# Mutating a Nanobody Against a Yippee-like Protein from Poaceae

The target was a Yippee-like protein from Poaceae, the grass family: MGRLFLVTLPPTGDIIYRCKHCDTHLAYATDIISKTFRCKHGKAYLFDNIVNVNVGDKDDRMMTTGLHTVCDIFCVACGSILGWKYLAAFDKSQKYKEGKFILER

The binder was a nanobody, numbered sequentially along its chain, which started as: QVQLVESGGGLVQAGGSLRLSCGASGTIFSLYSYGWYRQASGKQRELVASIDSKGIPVYADSVKGRFTISRDNAKNTVYLQMNSLKPEDTAVYYCKAGLVTSRAYLRYWGQGTQVTVSS

Backbone model:
């Protein structure tokens, strides 16, 4: 049995995105960088910051915008896969994604 | 405690330029990410641009190519150069400092500076 610490995002009038399976806080809507991303199942949003996730192993993936190193991200409370974190973007035009997070809708 | 003071807002005609400044105090400036956000009357606050501790910027689609965010670690100041301004850029612009730790997401906001773009 592990001990779980969850970051609580204070309500400040901002919309808070939550894990759809367990309602754990994930991100403020004001941290959305772009809503134009896609994942296997539909829309995905690029976020500047998120909380309450575990980061998986590094994986090199060829995406429509070129080669990236990413880690899948998982809800720390329920373990549901949520999206991925960009660690490296090899195309110069894609470097803005580094350190940023995708949450799948 | 982190304090952020915005300046540089005002009234400008469409097509004009403004430069916003955000002075930060009460923290180690280089550890934080910074961003500019805006809130038009009756709308939610939205990201305009942010810049991380490594100096890497990101921009909202609506401002790409027109706005440039920068940071000067020596002056503890974040800038937003706004060119080719449009009436839809009219809003209160807020500076934000952010730091994510293992225990918290620290967010600090300035009081905002009004930017008004007339046609």
């Amino acid at each position: 049995m592990g001990r779980l610490f969850l970051v609580t995002l204070p309500p400040t009038g901002d919309i808070i995105y939550r894990c759809k399976h367990c309602d754990t806080h994930l991100a403020y809507a004001t941290d959305i960088i772009s809503k134009t991303f896609r994942c296997k199942h539909g829309k995905a949003y690029l976020f500047d910051n998120i909380v309450n996730v575990n980061v998986g192993d590094k994986d090199d993936r060829m995406m429509t915008t070129g080669l990236h190193t990413v880690c899948d991200i998982f809800c720390v409370a329920c373990g549901s896969i949520l999206g991925w974190k960009y660690l490296a973007a090899f195309d110069k035009s894609q470097k803005y994604k580094e350190g940023k997070f995708i949450l799948e809708r | 405690q982190v304090q952020l003071v915005e300046s540089g807002g005002g009234l400008v005609q469409a097509g004009g330029s403004l430069r916003l400044s955000c002075g930060a105090s009460g923290t180690i400036f280089s550890l934080y990410s910074y961003g500019w956000y805006r809130q038009a009357s009756g709308k939610q606050r939205e990201l305009v641009a942010s810049i991380d501790s490594k100096g890497i910027p990101v921009y909202a689609d609506s401002v790409k190519g027109r706005f440039t965010i920068s940071r000067d670690n020596a002056k503890n100041t974040v800038y937003l150069q706004m060119n080719s301004l449009k009436p839809e850029d009219t809003a209160v612009y807020y500076c934000k400092a952010g730091l994510v730790t293992s225990r918290a997401y620290l967010r600090y906001w300035g009081q905002g500076t009004q930017v008004t773009v007339s046609s």

Everything said here about structure and binding was computed; none of it was measured in a laboratory.

## The site

The modelled site was mixed. Target residues F5, V7, L9, I15, I33 and V51 offered greasy surface, Y28 and Y96 offered aromatic rings, and D14, D31 and D48 supplied negative charge, with K95 and K100 as positive counterparts.

The binder met it with CDR2, CDR3 and part of its framework. In CDR3, Y105 lay against target L9, Y28, D31, N49 and V51 and hydrogen-bonded to D31 and N49. R107 formed a salt bridge with D14, and K96 formed one with D31. In CDR2, S50 hydrogen-bonded to D48, while V58 rested on I33 and Y96. Framework residues Y37, Q44 and L47 covered T30, I15 and I33.

Each candidate below was built on the working design, meaning the best one so far.

## The CDR3 face and the CDR2 edge

The first candidate carried V100S + R107Y, both in CDR3. Once these mutations were made, the interaction with the target was predicted to be severely undermined, and the working design stayed as it was. V100 had sat against target N49, and R107 had paired with D14, packed on Y28 and hydrogen-bonded to T30. The model found no reliable placement for the variant. Tyrosine cannot replace arginine's positive charge beside D14, which may have contributed, but the two mutations were not separated.

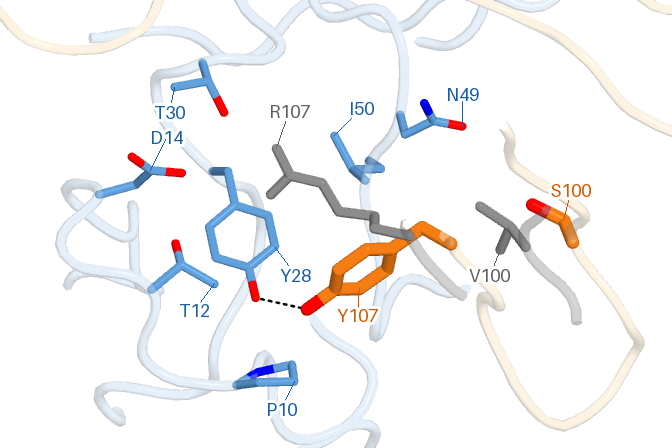
The V100S + R107Y candidate, with old side chains in gray, new ones in orange and target residues P10, T12, D14, Y28, T30, N49 and I50 in blue. Dashes in these pictures mark polar contacts in a single prediction; the text goes by what most predictions agree on, which may be fewer bonds.

Next came V58A, in CDR2. With it applied, binding to the target was presumably enhanced, by a large margin, and A58 entered the working design. The smaller side chain still touched target I33 and Y96, and the binder's L47 now also reached D48. Perhaps the lesser bulk let the neighbouring framework sit closer, though the contacts alone hardly account for so large a gain.

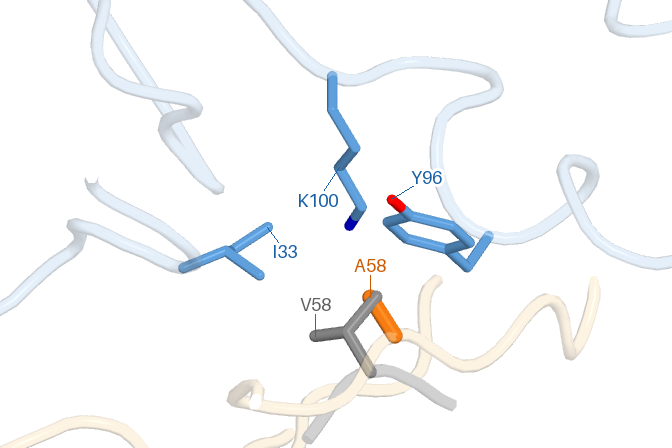
The V58A mutation beside target residues I33, Y96 and K100.

The third candidate was Y105Q, in the middle of CDR3. With this mutation, the binder was predicted to bind the target far less avidly, so Y105 was kept. The tyrosine had packed on target L9, Y28, D31 and N49, with hydrogen bonds to the last two. With glutamine, no dependable pose emerged. Glutamine is polar but has no aromatic ring, a likely reason it could not fill the same role.

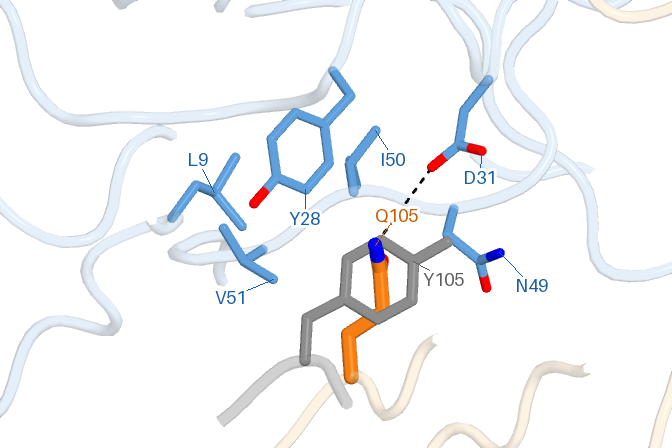
The Y105Q mutation with target residues L9, Y28, D31, N49, I50 and V51.

S50R then tested a long, charged side chain in CDR2. The variant, modelled in complex with the target, was seemingly a weaker binder, and S50 stayed. On paper R50 gained much: a salt bridge with target D48 and a hydrogen bond to the backbone of Y96. But it also came near K100, another positive charge, and elsewhere Y37 lost its hydrogen bond to D31 and L47 its contact with D48. Repulsion from K100 may have offset the new pairing.

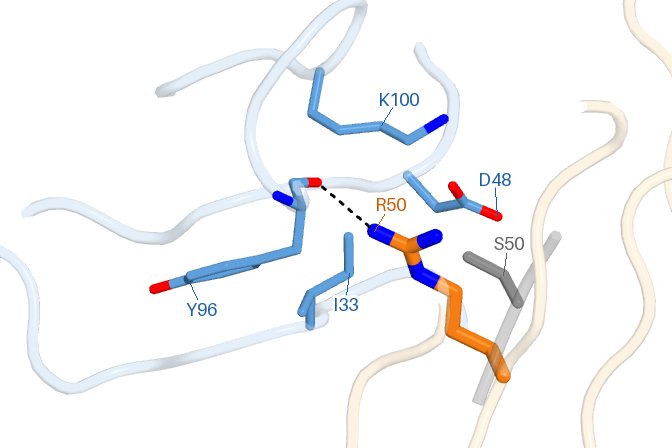
The S50R mutation near target residues I33, D48, Y96 and K100.

The next candidate combined P57L + A58I + Y105N. Once all three were in place, the interaction with the target was predicted to be badly undermined, and none was carried forward. P57 had only grazed target Y96, A58 had rested on I33 and Y96, and Y105 had held its central place. The model reached no trustworthy pose. Asparagine lacks tyrosine's aromatic ring, a plausible contributor, but the trio does not show how the blame divides.

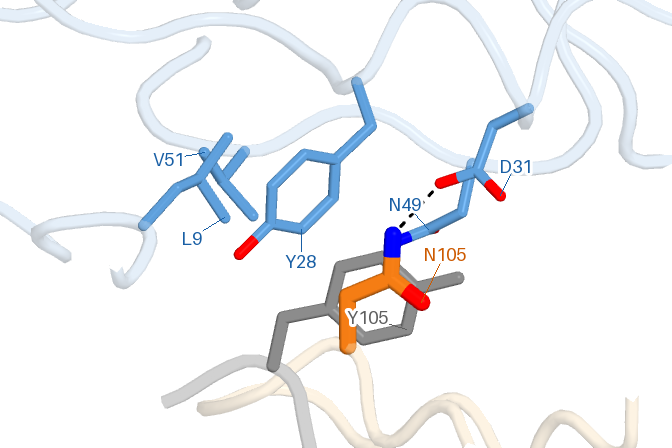
The Y105N mutation from the triple candidate, with target residues L9, Y28, D31, N49 and V51.

## The outer CDR2 and the tip of CDR3

S53T + I56Q + Y59M changed three CDR2 positions at once. With these applied, binding to the target was presumably enhanced, and all three joined the working design. Position 53 made no steady contact before or after, and position 59 only brushed target I33 in both versions. I56 had lightly touched K95 and E98, whereas Q56 packed on K95 and Y96. D61 of the binder also settled against S34. A polar side chain may suit this charged edge better than isoleucine, although the three mutations were never tested singly.

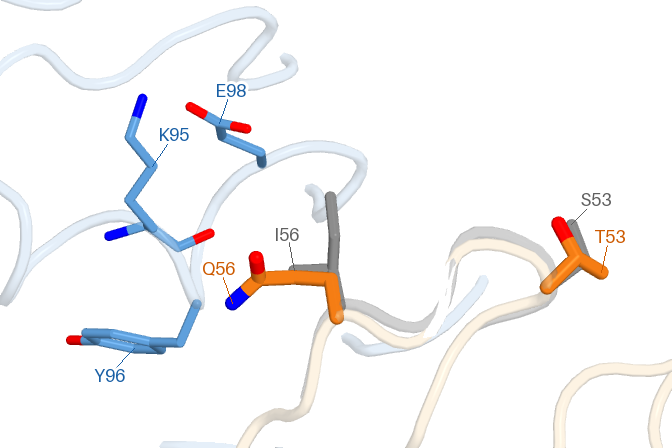
The S53T and I56Q mutations with target residues K95, Y96 and E98.

P57L + S102R + R103K followed, spanning CDR2 and CDR3. With this set, the binder was predicted to bind the target less avidly, and the working design was unchanged. L57 and R102 made only marginal contacts, much like their predecessors. R103 had packed on target F5; K103 instead hydrogen-bonded through its own backbone to T8. Q56 gained a hydrogen bond to the backbone of E98 but left K95, and A58 moved off Y96. Losing the cover over F5 may have mattered, but this candidate could not isolate it.

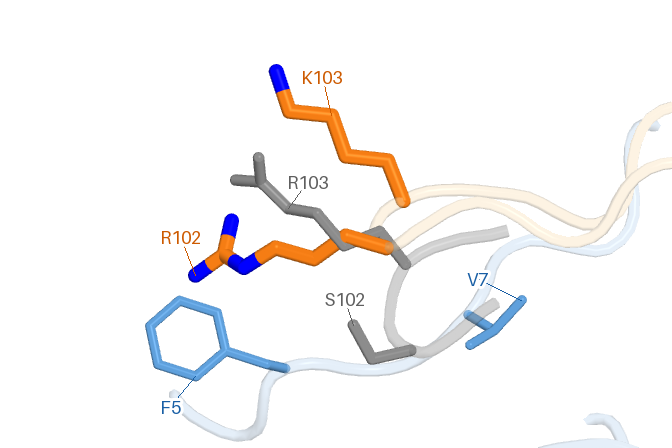
The S102R and R103K mutations with target residues F5 and V7.

Y105R + R107I returned to the heart of CDR3. The variant, modelled with the target, was seemingly a much weaker binder, and both original residues stayed. Y105 had been packed among target L9, Y28, D31 and N49, while R107 had paired with D14. No credible pose was found for the replacements. Isoleucine cannot form a salt bridge with D14, and arginine is no aromatic substitute for tyrosine; either could have contributed.

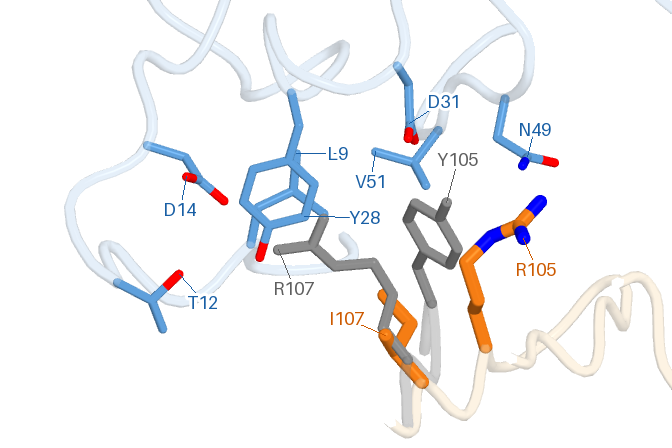
The Y105R + R107I variant, laid onto the earlier design's pose, with target residues L9, T12, D14, Y28, D31, N49 and V51.

S102R was then tried alone. Once it was made, the interaction with the target was predicted to be preserved, about as in the working design, which kept S102. Serine had grazed target F5 and V7, and arginine grazed only V7. A side chain with so little contact probably has little influence. This also suggests that S102R was not the main problem in the earlier triple candidate.

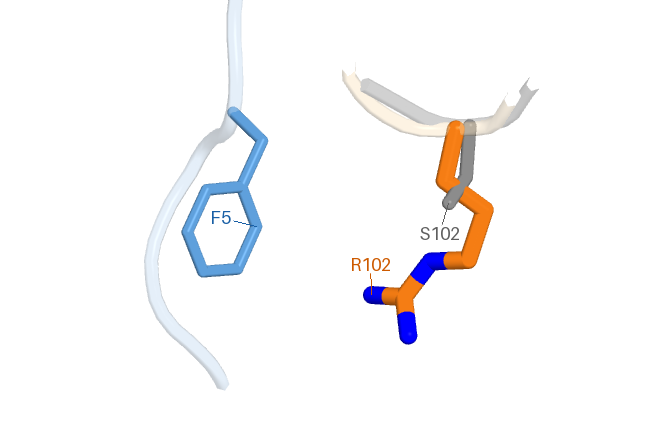
The S102R mutation near target residue F5.

## Position 57 and the D14 corner

P57L + R107S paired a CDR2 mutation with one in CDR3. With both applied, binding to the target was presumably enhanced, and both were carried forward. L57 made slight contact with target Y96 and K100. S107 touched nothing steadily, giving up the arginine's links to D14, Y28 and T30. In exchange, framework residue R45 formed a salt bridge with D14 and packed on T30, and Q44 packed on I15. Y37 lost its hydrogen bond to D31. R45 may have compensated for the missing charge, but the pair leaves each mutation's share unknown.

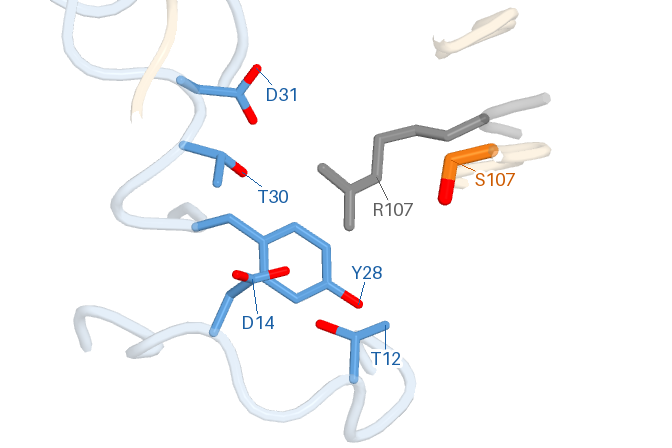
The R107S mutation with target residues T12, D14, Y28, T30 and D31.

L57W next enlarged the new leucine. With tryptophan there, the binder was predicted to bind the target less avidly, and L57 stayed. The leucine had made only light contact with target Y96 and K100; the tryptophan made none that lasted, and Q56 lost its hydrogen bond to the backbone of E98. The extra bulk may have fitted poorly at this edge.

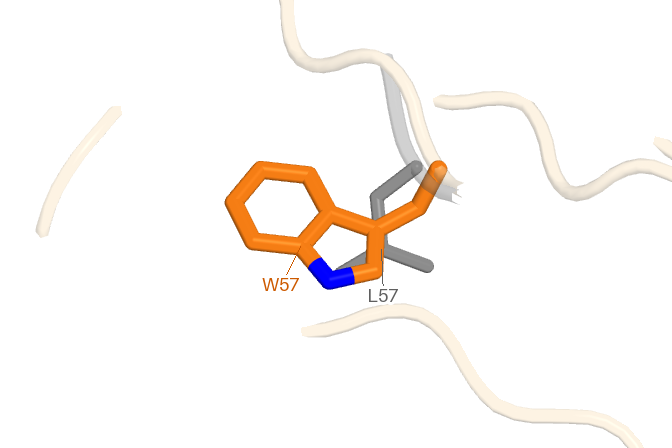
The L57W mutation, with no target residue close enough to be drawn.

## The central contacts: S50, A58, V100 and Y105

S50M + A104F + Y105K altered both loops. The variant, modelled in complex with the target, was seemingly a far weaker binder, and it was set aside. The binder shifted to a different pose. M50 packed on target D60, M62 and L67, F104 made no steady contact, and K105 paired with D72 but lay close to the like-charged R61. The original S50 link to D48 and Y105 link to D31 were gone. Lysine's lack of an aromatic ring may have helped unseat the binder, though three mutations changed together.

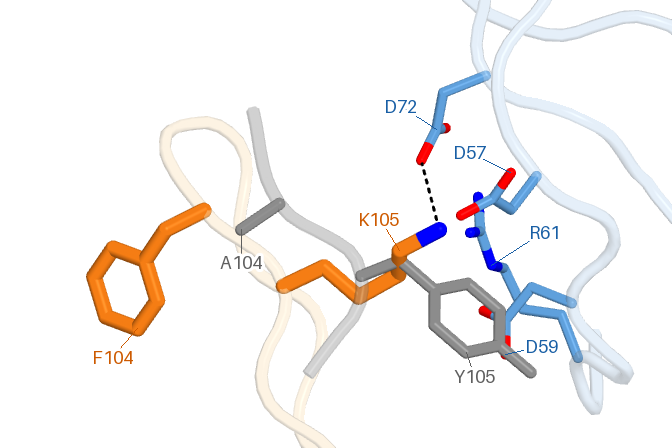
The A104F and Y105K mutations, with the old binder laid onto the new pose, near target residues D57, D59, R61 and D72.

A58M + S102Y + A104S came next. Once these were made, the interaction with the target was predicted to be greatly undermined, and the working design held. A58 had packed on target I33, while S102 and A104 had made only passing contact with the F5 and V7 area. The model offered no firm pose. Methionine's greater size at position 58 is one possible cause, but the trio does not isolate it.

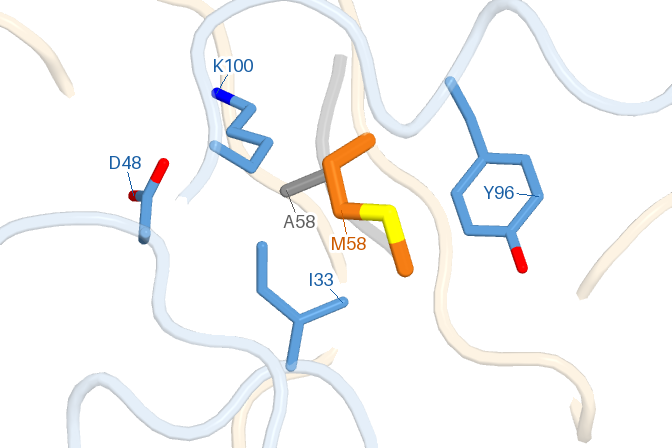
The A58M mutation with target residues I33, D48, Y96 and K100.

S50A removed a single hydroxyl group. With it applied, binding to the target was presumably much reduced, and S50 remained. Serine had hydrogen-bonded to target D48; alanine cannot do so through its side chain, and the model no longer placed the binder with confidence. As the only mutation made, it points to that small polar contact as important.

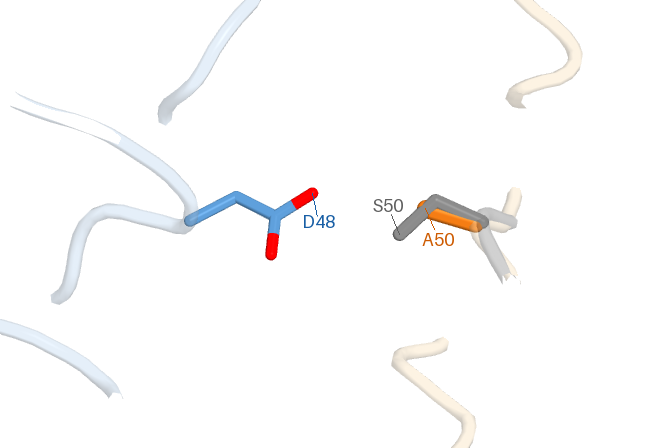
The S50A variant, laid onto the earlier design's pose, with target residue D48.

V100I + Y105F made two conservative-looking changes in CDR3. With them, the binder was predicted to bind the target far less avidly, and neither was kept. V100 had packed on target N49, and Y105 had hydrogen-bonded to D31 while resting on L9, Y28 and V51. No secure pose was returned. Phenylalanine keeps the ring but loses the hydroxyl, so it cannot make that side-chain hydrogen bond, a possible reason, with V100I still a confounder.

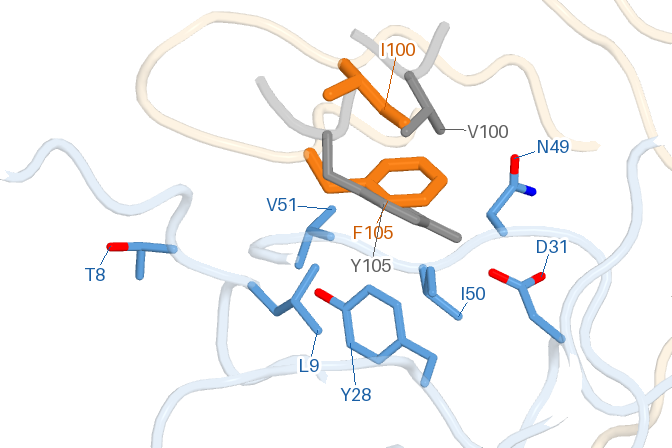
The V100I + Y105F candidate with target residues T8, L9, Y28, D31, N49, I50 and V51.

Finally, Y105R was tried alone. The variant, modelled with the target, was seemingly a much weaker binder, and the tyrosine stayed. Its packing on target L9, Y28, D31 and V51 had no confident replacement. Arginine could in principle pair with D31, but its charge probably suits the greasy neighbours less well than an aromatic ring.

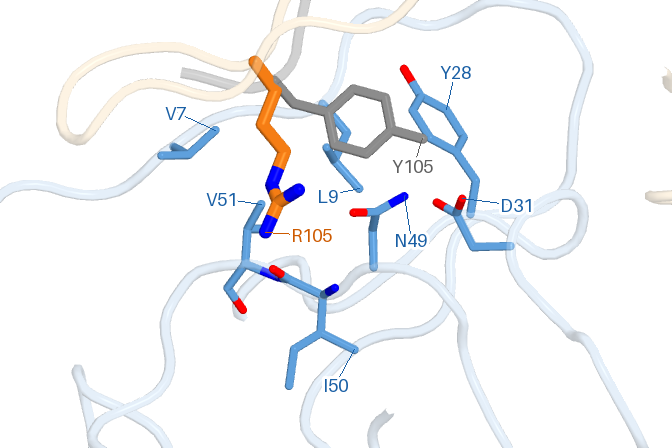
The Y105R variant, laid onto the earlier design's pose, with target residues V7, L9, Y28, D31, N49, I50 and V51.

The best design overall was therefore the P57L + R107S candidate, which also carried V58A, S53T, I56Q and Y59M. It was predicted to bind far better than the starting nanobody: QVQLVESGGGLVQAGGSLRLSCGASGTIFSLYSYGWYRQASGKQRELVASIDTKGQLAMADSVKGRFTISRDNAKNTVYLQMNSLKPEDTAVYYCKAGLVTSRAYLSYWGQGTQVTVSS

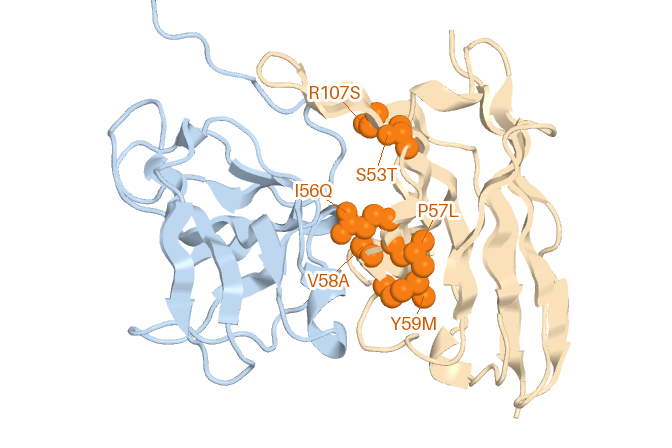
The whole final complex, with the target in pale blue, the binder in pale orange and the side chains that differ from the start as orange spheres.

## What this target wants from a binder

The predictions favor a tyrosine at binder position 105, facing target L9, Y28, D31 and V51. Glutamine and arginine each failed there alone, and asparagine, lysine and phenylalanine failed in company. Both the ring and the hydroxyl seem to matter, the latter less certainly.

At position 50 they favor a small side chain that can hydrogen-bond to target D48. Alanine lost that bond, and arginine brought a positive charge close to K100. At position 58 they favor small alanine over valine against I33; isoleucine and methionine fared badly, but only within combinations.

Around the rim the lessons are softer. Glutamine at 56 seems to suit the edge near K95, Y96 and E98. At 57, leucine is favored over tryptophan, while its advantage over proline is unproven. R103 over F5 and V100 against N49 look worth keeping, though neither was tested alone. Position 102 appears tolerant of arginine. Near D14, a positive charge may help, but it need not come from position 107: in the final model, R45 supplied it.

What the predictions advise against is replacing the central tyrosine, removing the polar group at 50, or adding bulk at 57 and, more tentatively, at 58.